Target, a bacterial HEPN domain-containing protein: MPMEMTLYEAFLCDPDTRLIRPAQDDTPSIDFKFDGGWRECRIWEGYFDASLILIRKALEEEPRGHNLIFPALFNLRHALEVALKWHIGHAGGVVPKHVGHNLDILISALRQTAYDLDDETTYISDSMLNCISELSLIDPRSVTFRYSTEANGSPIRISPQRWDLLRLYFMVDTLSLWFDGLSDQIDRTWLEQ

Starting binder, a 119-residue nanobody: QVKLQESGGGLVQPGESLTLSCAVSVRDAIIVALGWYRQAPGKQREMVASIFSRGLTYYLDSVKGRFTVSRDNTKNTVKLQMNSLKPEDTAIYYCNADLILDLPLQDYWGQGTQVTVSS

Backbone model:
Amino acid sequence: MPMEMTLYEAFLCDPDTRLIRPAQDDTPSIDFKFDGGWRECRIWEGYFDASLILIRKALEEEPRGHNLIFPALFNLRHALEVALKWHIGHAGGVVPKHVGHNLDILISALRQTAYDLDDETTYISDSMLNCISELSLIDPRSVTFRYSTEANGSPIRISPQRWDLLRLYFMVDTLSLWFDGLSDQIDRTWLEQ
Amino acid sequence: QVKLQESGGGLVQPGESLTLSCAVSVRDAIIVALGWYRQAPGKQREMVASIFSRGLTYYLDSVKGRFTVSRDNTKNTVKLQMNSLKPEDTAIYYCNADLILDLPLQDYWGQGTQVTVSS
Repeated sequence: MPMEMTLYEAFLCDPDTRLIRPAQDDTPSIDFKFDGGWRECRIWEGYFDASLILIRKALEEEPRGHNLIFPALFNLRHALEVALKWHIGHAGGVVPKHVGHNLDILISALRQTAYDLDDETTYISDSMLNCISELSLIDPRSVTFRYSTEANGSPIRISPQRWDLLRLYFMVDTLSLWFDGLSDQIDRTWLEQ
Repeated sequence: QVKLQESGGGLVQPGESLTLSCAVSVRDAIIVALGWYRQAPGKQREMVASIFSRGLTYYLDSVKGRFTVSRDNTKNTVKLQMNSLKPEDTAIYYCNADLILDLPLQDYWGQGTQVTVSS
């Protein structure tokens, strides 16, 4: 009769071990049964938050924290993609068919959708969209920050080779805050028509 | 409109302390960063300390450990606690805010407050 069980014996010897257990009433839990509207808005906020948390951690733990920058940039790339798609729809547009992961297509669609809504619009920031397009040039297919090599085995190269982390944090925070306010700007434009 | 109003400068002896304060009056703006820059005679303006929207702080290396930037959310005020002041800290100190309004990111500046450290 075992006197103590290891974590291996308790969880990993059993071939029926599950990753997912439904929450008990008094345990920390996440509830996935929200309405779609609120969940969709918060998904891209979550990816921005994750990117900023990781960059901040890298700043606080230099140089040991630098391995966190690839997942930070992956989360940033995904946050931008989802935020652009959501705001195109919010402004009355349709996300282009076959967009894949192409941020420049989404940027163009957002500009056109905002122009169709109000041809004198000033809330679509050229400087913010240029920052997004800069990232699109570095990671055009959403693979640069996920893998160390191309499909053919060649190393993925990133230019410029060295990035200022404090400036990166400031710019990502600015992008996150700009998207937070963009929906309100679009709403005001609807109300003025 | 945006208004930045500084206070707390003055003349002190080396090793003494000062607290600078900046009241930020703004409507319908998202504050990305609040901070302090300084400019000594004949020198370029340099960032001394900043606090970002999510609480990350930055400090110039020469003031790290001596200066503390903080934000009072109830009064929309940024403060710079300056301890162990040295003659090389003598400068005009400017409050700076990076804001998002209806337009892209813009920065705003206070009038400046003189800090003089003399032996």

The site is largely helical. The target's L166, Y169, F170, T174, L177 and W178 form a mostly hydrophobic patch, bordered by D49, L52, R56 and D173, and all three nanobody CDRs reach it. Numbering is sequential along each chain rather than by an antibody scheme, and every substitution is in the binder. All structures and outcomes here are computed predictions, with no experimental check.

Trial 1 makes V32W and D102Y in the starting design. V32 in CDR1 rests against the target's F170 and L177, while D102 in CDR3 has no consistent partner. Predicted binding is far weaker. No reliable complex emerges; tryptophan may be too bulky for the valine's space, though D102Y could also contribute.

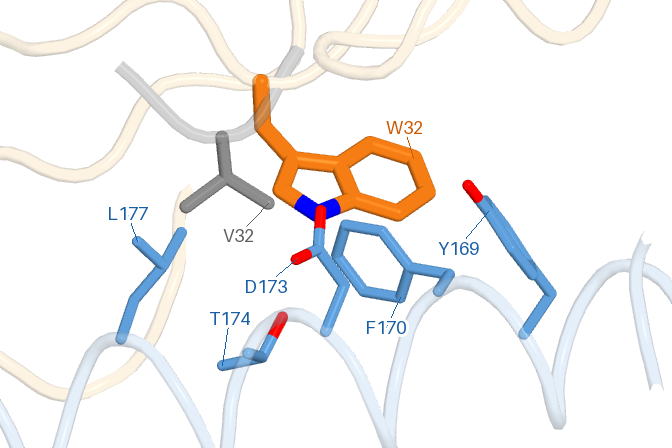
V32W near target F170, T174 and L177, with the old side chain gray, the new one orange and target residues blue. Dashes in these pictures mark polar contacts in a single prediction; only those that persist from model to model count as bonds in the text.

Trial 2 pairs L56F with D107E. L56 in CDR2 touches the target's R56 and Y169, and D107 in CDR3 makes no lasting contact. The pair is expected to enhance affinity and becomes the current lead. F56 keeps both partners and adds target L59 and E60, while E107 stays unengaged. The ring's wider reach is the likelier explanation, although it is not tested alone.

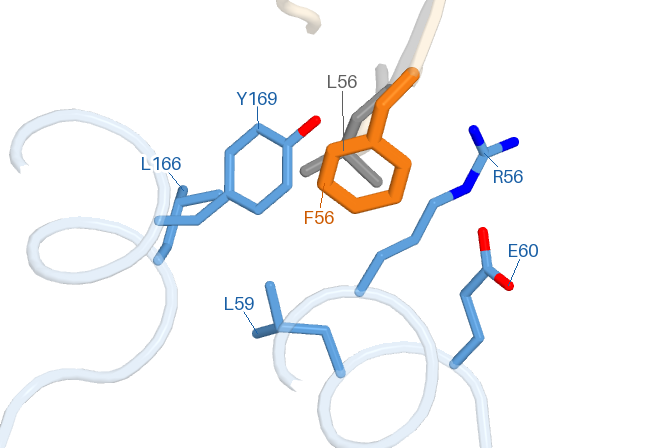
L56F with target R56, L59, E60, L166 and Y169.

Trial 3 introduces V32G and R54L. V32 now meets target F170, T174 and L177. R54 in CDR2 forms salt bridges with target D49 and D173, lies against L52 and hydrogen-bonds to S176. The predicted effect is strongly negative, and the binding mode becomes uncertain. Losing either the valine's hydrophobic surface or the charge facing two aspartates could be responsible.

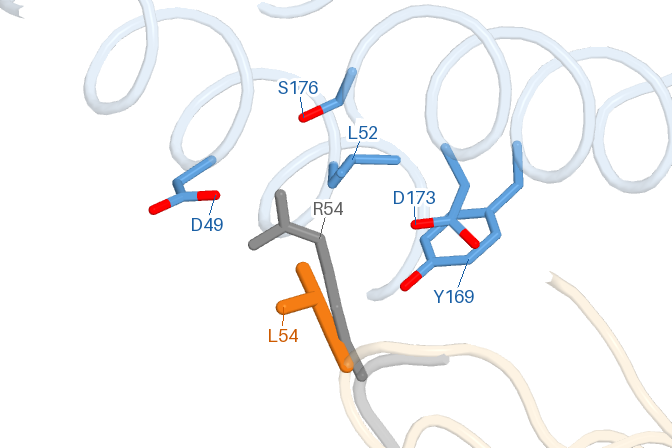
R54L with target D49, L52, Y169, D173 and S176.

Trial 4 changes CDR3 with D98N and L103Q. D98 touches the target's F170, and L103 its Y123 and W178. Predicted binding is stronger, so both are carried forward. N98 still touches F170, Q103 has no stable partner, and the neighbouring binder residue P104 gains target S125. A neutral amide may suit the aromatic ring better than a carboxylate, but the contacts do not settle which substitution helps.

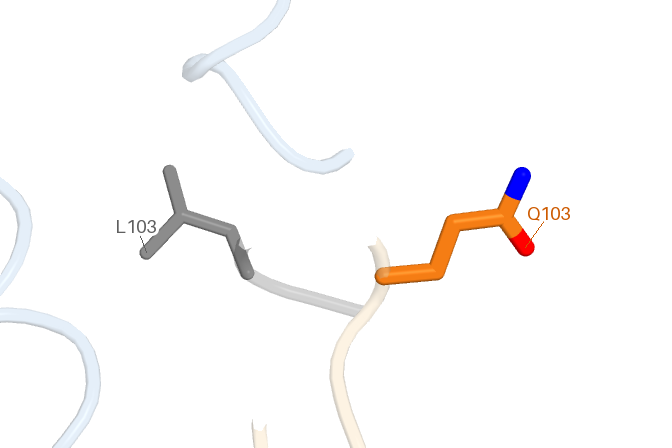
L103Q, with the old binder overlaid on the new pose and no target residue near enough to draw.

Trial 5 combines F56L and N98Y. F56 spans target R56, L59, E60 and Y169, and N98 adjoins F170. Predicted binding is essentially unchanged, and the current lead stays. L56 gives up L59 and E60, Y98 keeps F170, and the binder's Q103 picks up target T122 and S125. Gains and losses may simply cancel.

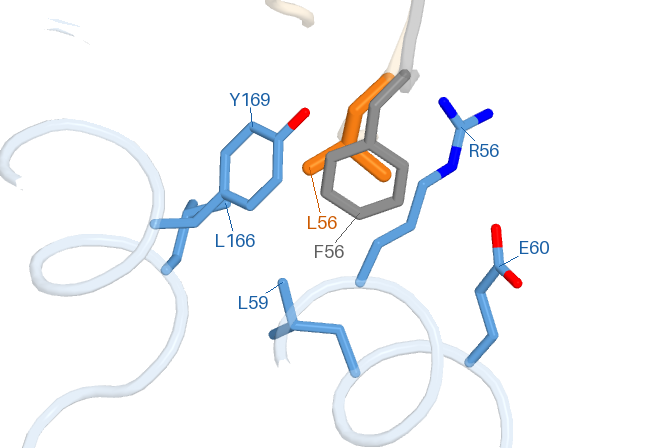
F56L beside target R56, L59, E60, L166 and Y169.

Trial 6 takes F56L with I100V. F56 has those same four partners, and I100 in CDR3 contacts target L177. This is expected to reduce affinity sharply. L56 again loses L59 and E60, and V100 no longer holds contact with the target. Since F56L is tolerated in trial 5, suspicion falls on the shortened side chain at 100, unless N98Y compensates there.

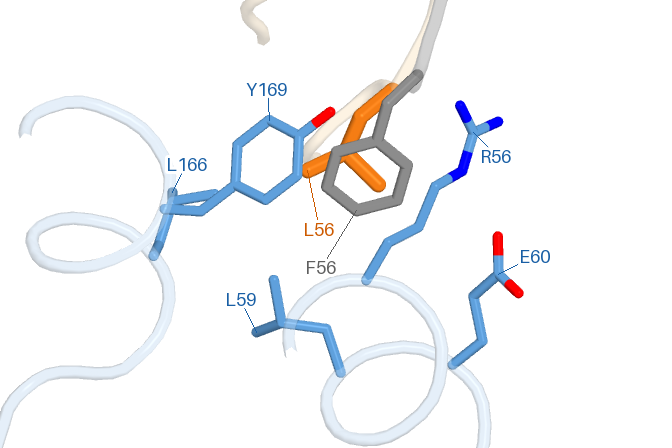
F56L among target R56, L59, E60, L166 and Y169.

Trial 7 alters CDR1 with I30F and V32A. I30 leans on target L177, and V32 on F170, T174 and L177. Predicted binding is weaker. F30 meets target G181 instead of L177, and A32 only grazes its surroundings, so both probably cover the hydrophobic patch less well.

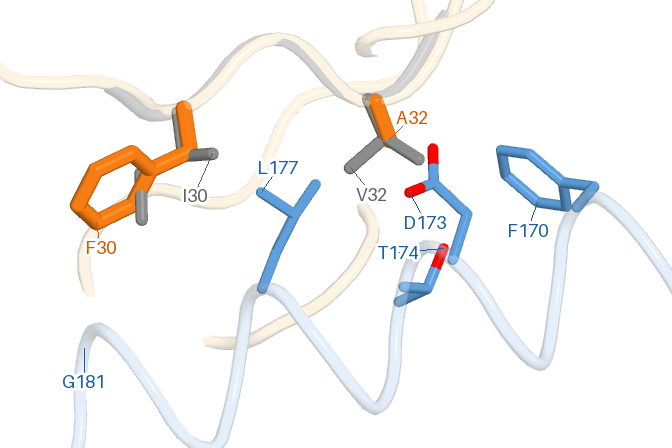
V32A and I30F with target F170, D173, T174, L177 and G181.

Trial 8 makes S53D and R54L in CDR2. S53 hydrogen-bonds to target D173, and R54 pairs with both D49 and D173. The predicted effect is heavily negative, leaving no trustworthy structure of the complex. Adding a negative charge while removing a positive one plausibly creates repulsion at this acidic spot.

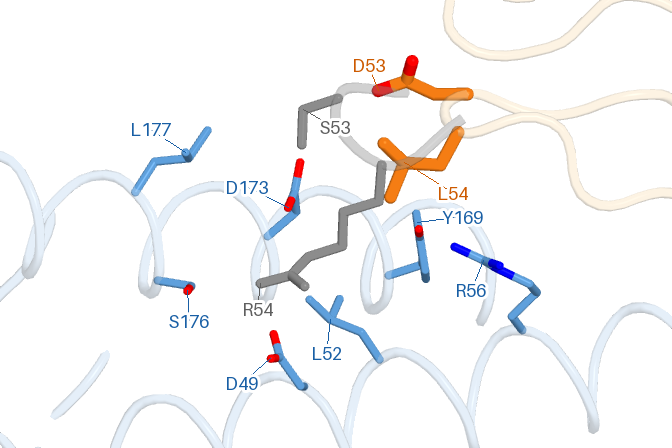
R54L and S53D near target D49, L52, R56, Y169, D173 and S176.

Trial 9 couples S53D with N98Y, replacing the serine bonded to target D173 and the asparagine beside F170. Predicted binding is much weaker, and the nanobody finds no convincing placement. N98Y is tolerated in trial 5, which points to the new aspartate being repelled by D173.

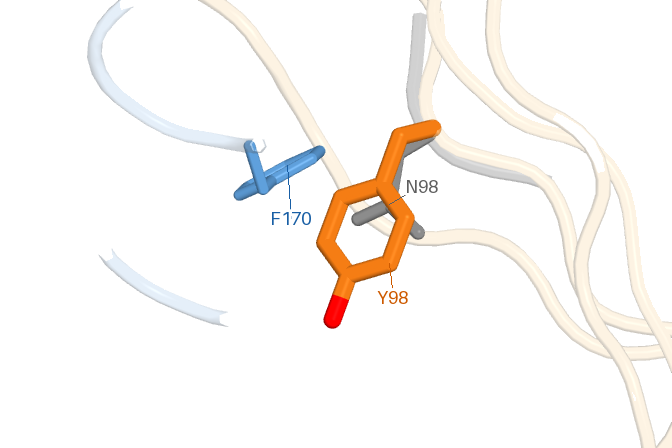
N98Y beside target F170, with the variant overlaid on the earlier design's pose.

Trial 10 tries V32P and R54T. V32 contacts target F170, T174 and L177, and R54 supplies the two salt bridges. Together they are expected to reduce affinity. P32 loses F170, and T54 hydrogen-bonds to target Y169 but forms neither salt bridge. One neutral hydrogen bond is probably poor compensation.

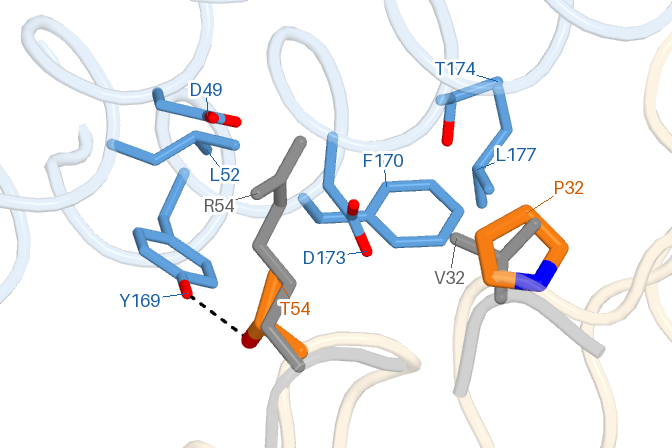
V32P and R54T with target D49, Y169, F170, D173, T174 and L177.

Trial 11 introduces F52W and I100W. F52 in CDR2 lies across target L166, Y169 and F170, and I100 touches L177. Predicted binding becomes far weaker. With no dependable model of the complex, crowding by one or both tryptophans is only a reasonable guess.

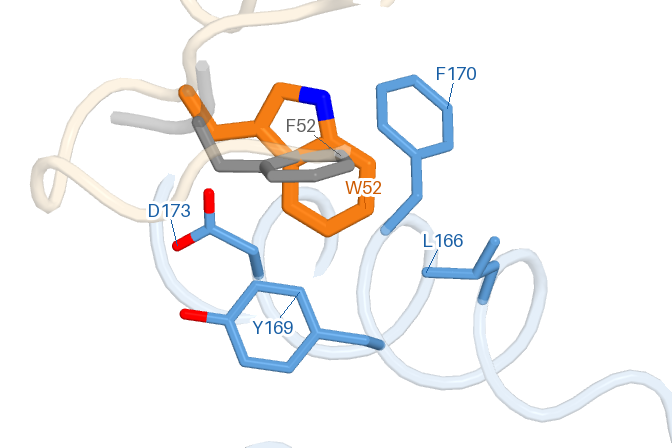
F52W with target L166, Y169, F170 and D173.

Trial 12 makes N98V and D102L. N98 borders target F170, while D102 lacks a regular partner. The predicted effect is large and negative. V98 keeps F170, L102 remains unengaged, and only the contact between framework M47 and target L166 disappears. That hardly explains the drop; a change in CDR3 shape is possible.

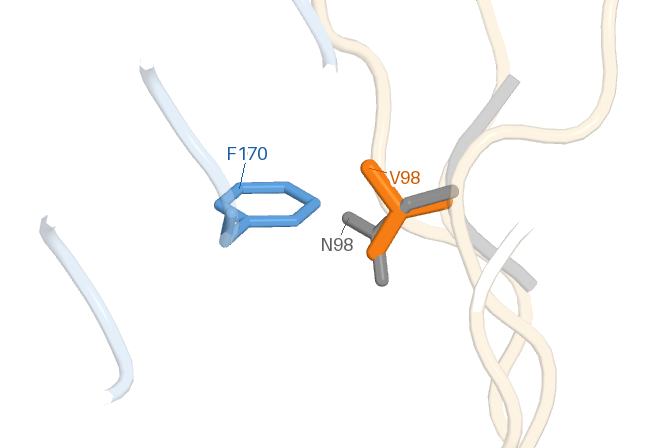
N98V next to target F170.

Trial 13 pairs R54I with Y58F. R54 bridges target D49 and D173, and Y58 in CDR2 sits against L166. The pair is expected to reduce affinity greatly, and the complex is no longer modelled with confidence. As with leucine and threonine, the missing charge at 54 is a likely cause.

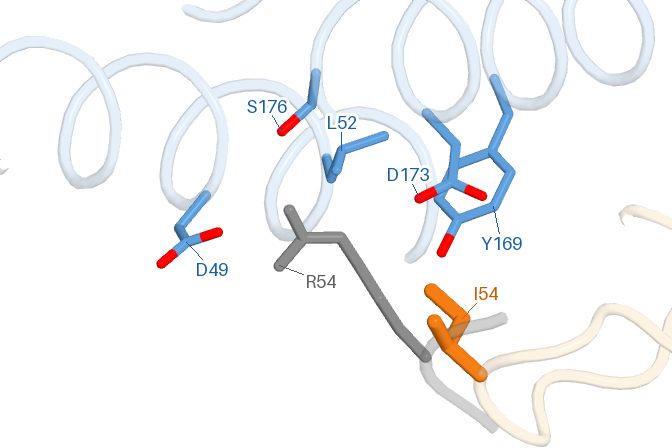
R54I with target D49, L52, Y169, D173 and S176.

Trial 14 pairs R54K with Y58F, replacing the same arginine at D49 and D173 and the same tyrosine at L166. Predicted binding is stronger, making this the current lead. K54 keeps the D49 salt bridge and the L52 contact, though not its links to D173 and S176, and F58 keeps L166. The binder's Q103 gains hydrogen bonds to the backbone of target T122 and I124. Only position 54 differs from trial 13, so lysine is clearly favored over isoleucine, presumably for its charge. Which substitution brings the gain over the previous lead is unresolved.

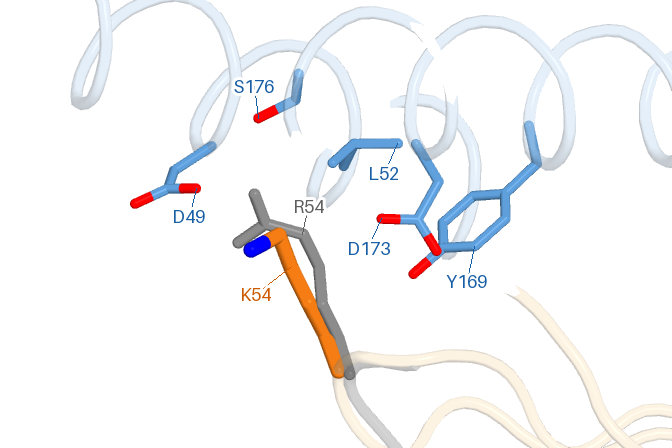
R54K with target D49, L52, Y169, D173 and S176.

Trial 15 applies F58T and Q103L. F58 touches target L166, and Q103 hydrogen-bonds to T122, I124 and S125 in a target loop. The predicted effect is strongly negative. T58 still reaches L166, but L103 comes away from the loop, and the binder's P104 loses target S125 and M128. Leucine's side chain cannot make those hydrogen bonds, which probably matters, as may the smaller surface at 58.

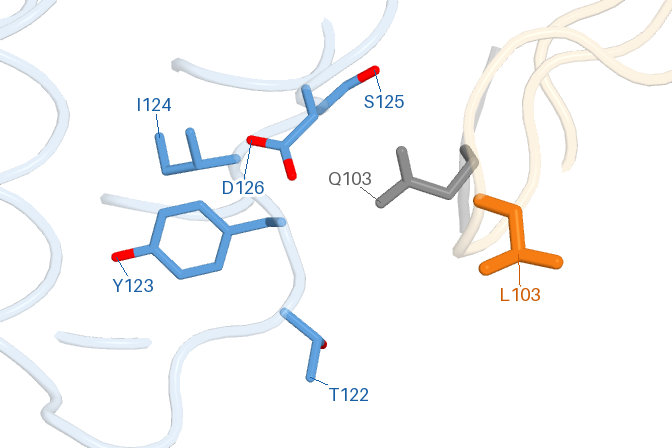
Q103L with target T122, Y123, I124, S125 and D126.

Trial 16 combines V32P and L105I. V32 touches target F170, D173, T174 and L177, and L105 in CDR3 touches M128, F170 and M171. Predicted binding is much weaker. P32 retains only L177, I105 trades both methionines for T174, and Q103 loses part of its hold on the target loop. Both replacements seem to fit less well despite their similar size.

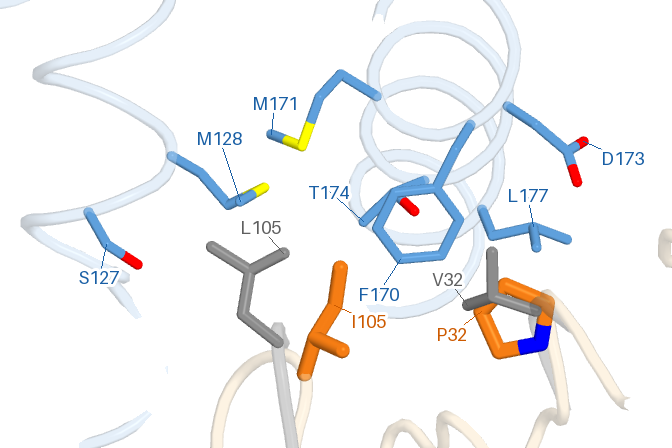
V32P and L105I with target M128, F170, M171, D173, T174 and L177.

The best design overall comes from trial 14 and carries R54K, L56F, Y58F, D98N, L103Q and D107E. Its interface is modelled with confidence, and its predicted binding is far stronger than that of the starting nanobody.

Its sequence: QVKLQESGGGLVQPGESLTLSCAVSVRDAIIVALGWYRQAPGKQREMVASIFSKGFTFYLDSVKGRFTVSRDNTKNTVKLQMNSLKPEDTAIYYCNANLILDQPLQEYWGQGTQVTVSS

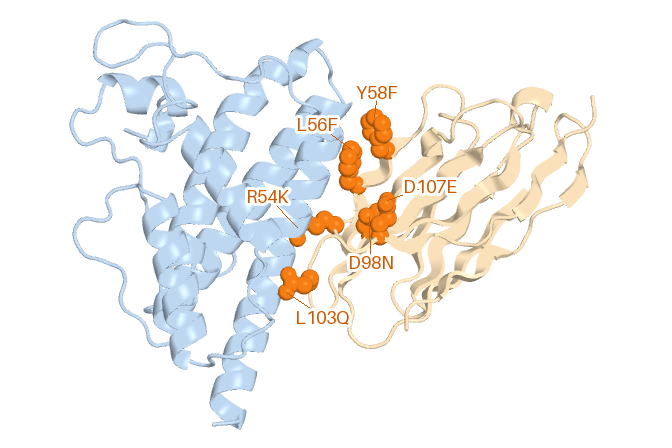
The whole final complex, with the target pale blue, the binder pale orange and side chains that differ from the start as orange spheres.

For this target, the predictions favor closely fitted hydrophobic side chains over the helical patch around F170 and L177: the binder's I30, V32, F52, I100 and L105. Every variant that enlarges, trims or reshapes one of these fares worse, though always alongside a second substitution. At the acidic edge they favor serine at 53 to hydrogen-bond with target D173, and a long, positive side chain at 54 to pair with D49.

Around that core, the favored design has phenylalanine at 56 reaching target L59 and E60, an aromatic ring at 58 against L166, asparagine at 98 beside F170, and glutamine at 103 bonding to the T122–S125 loop. Positions 56 and 98 appear to allow some variation. The predictions argue most consistently against an acid at 53, an uncharged residue at 54, and replacing the valine at 32.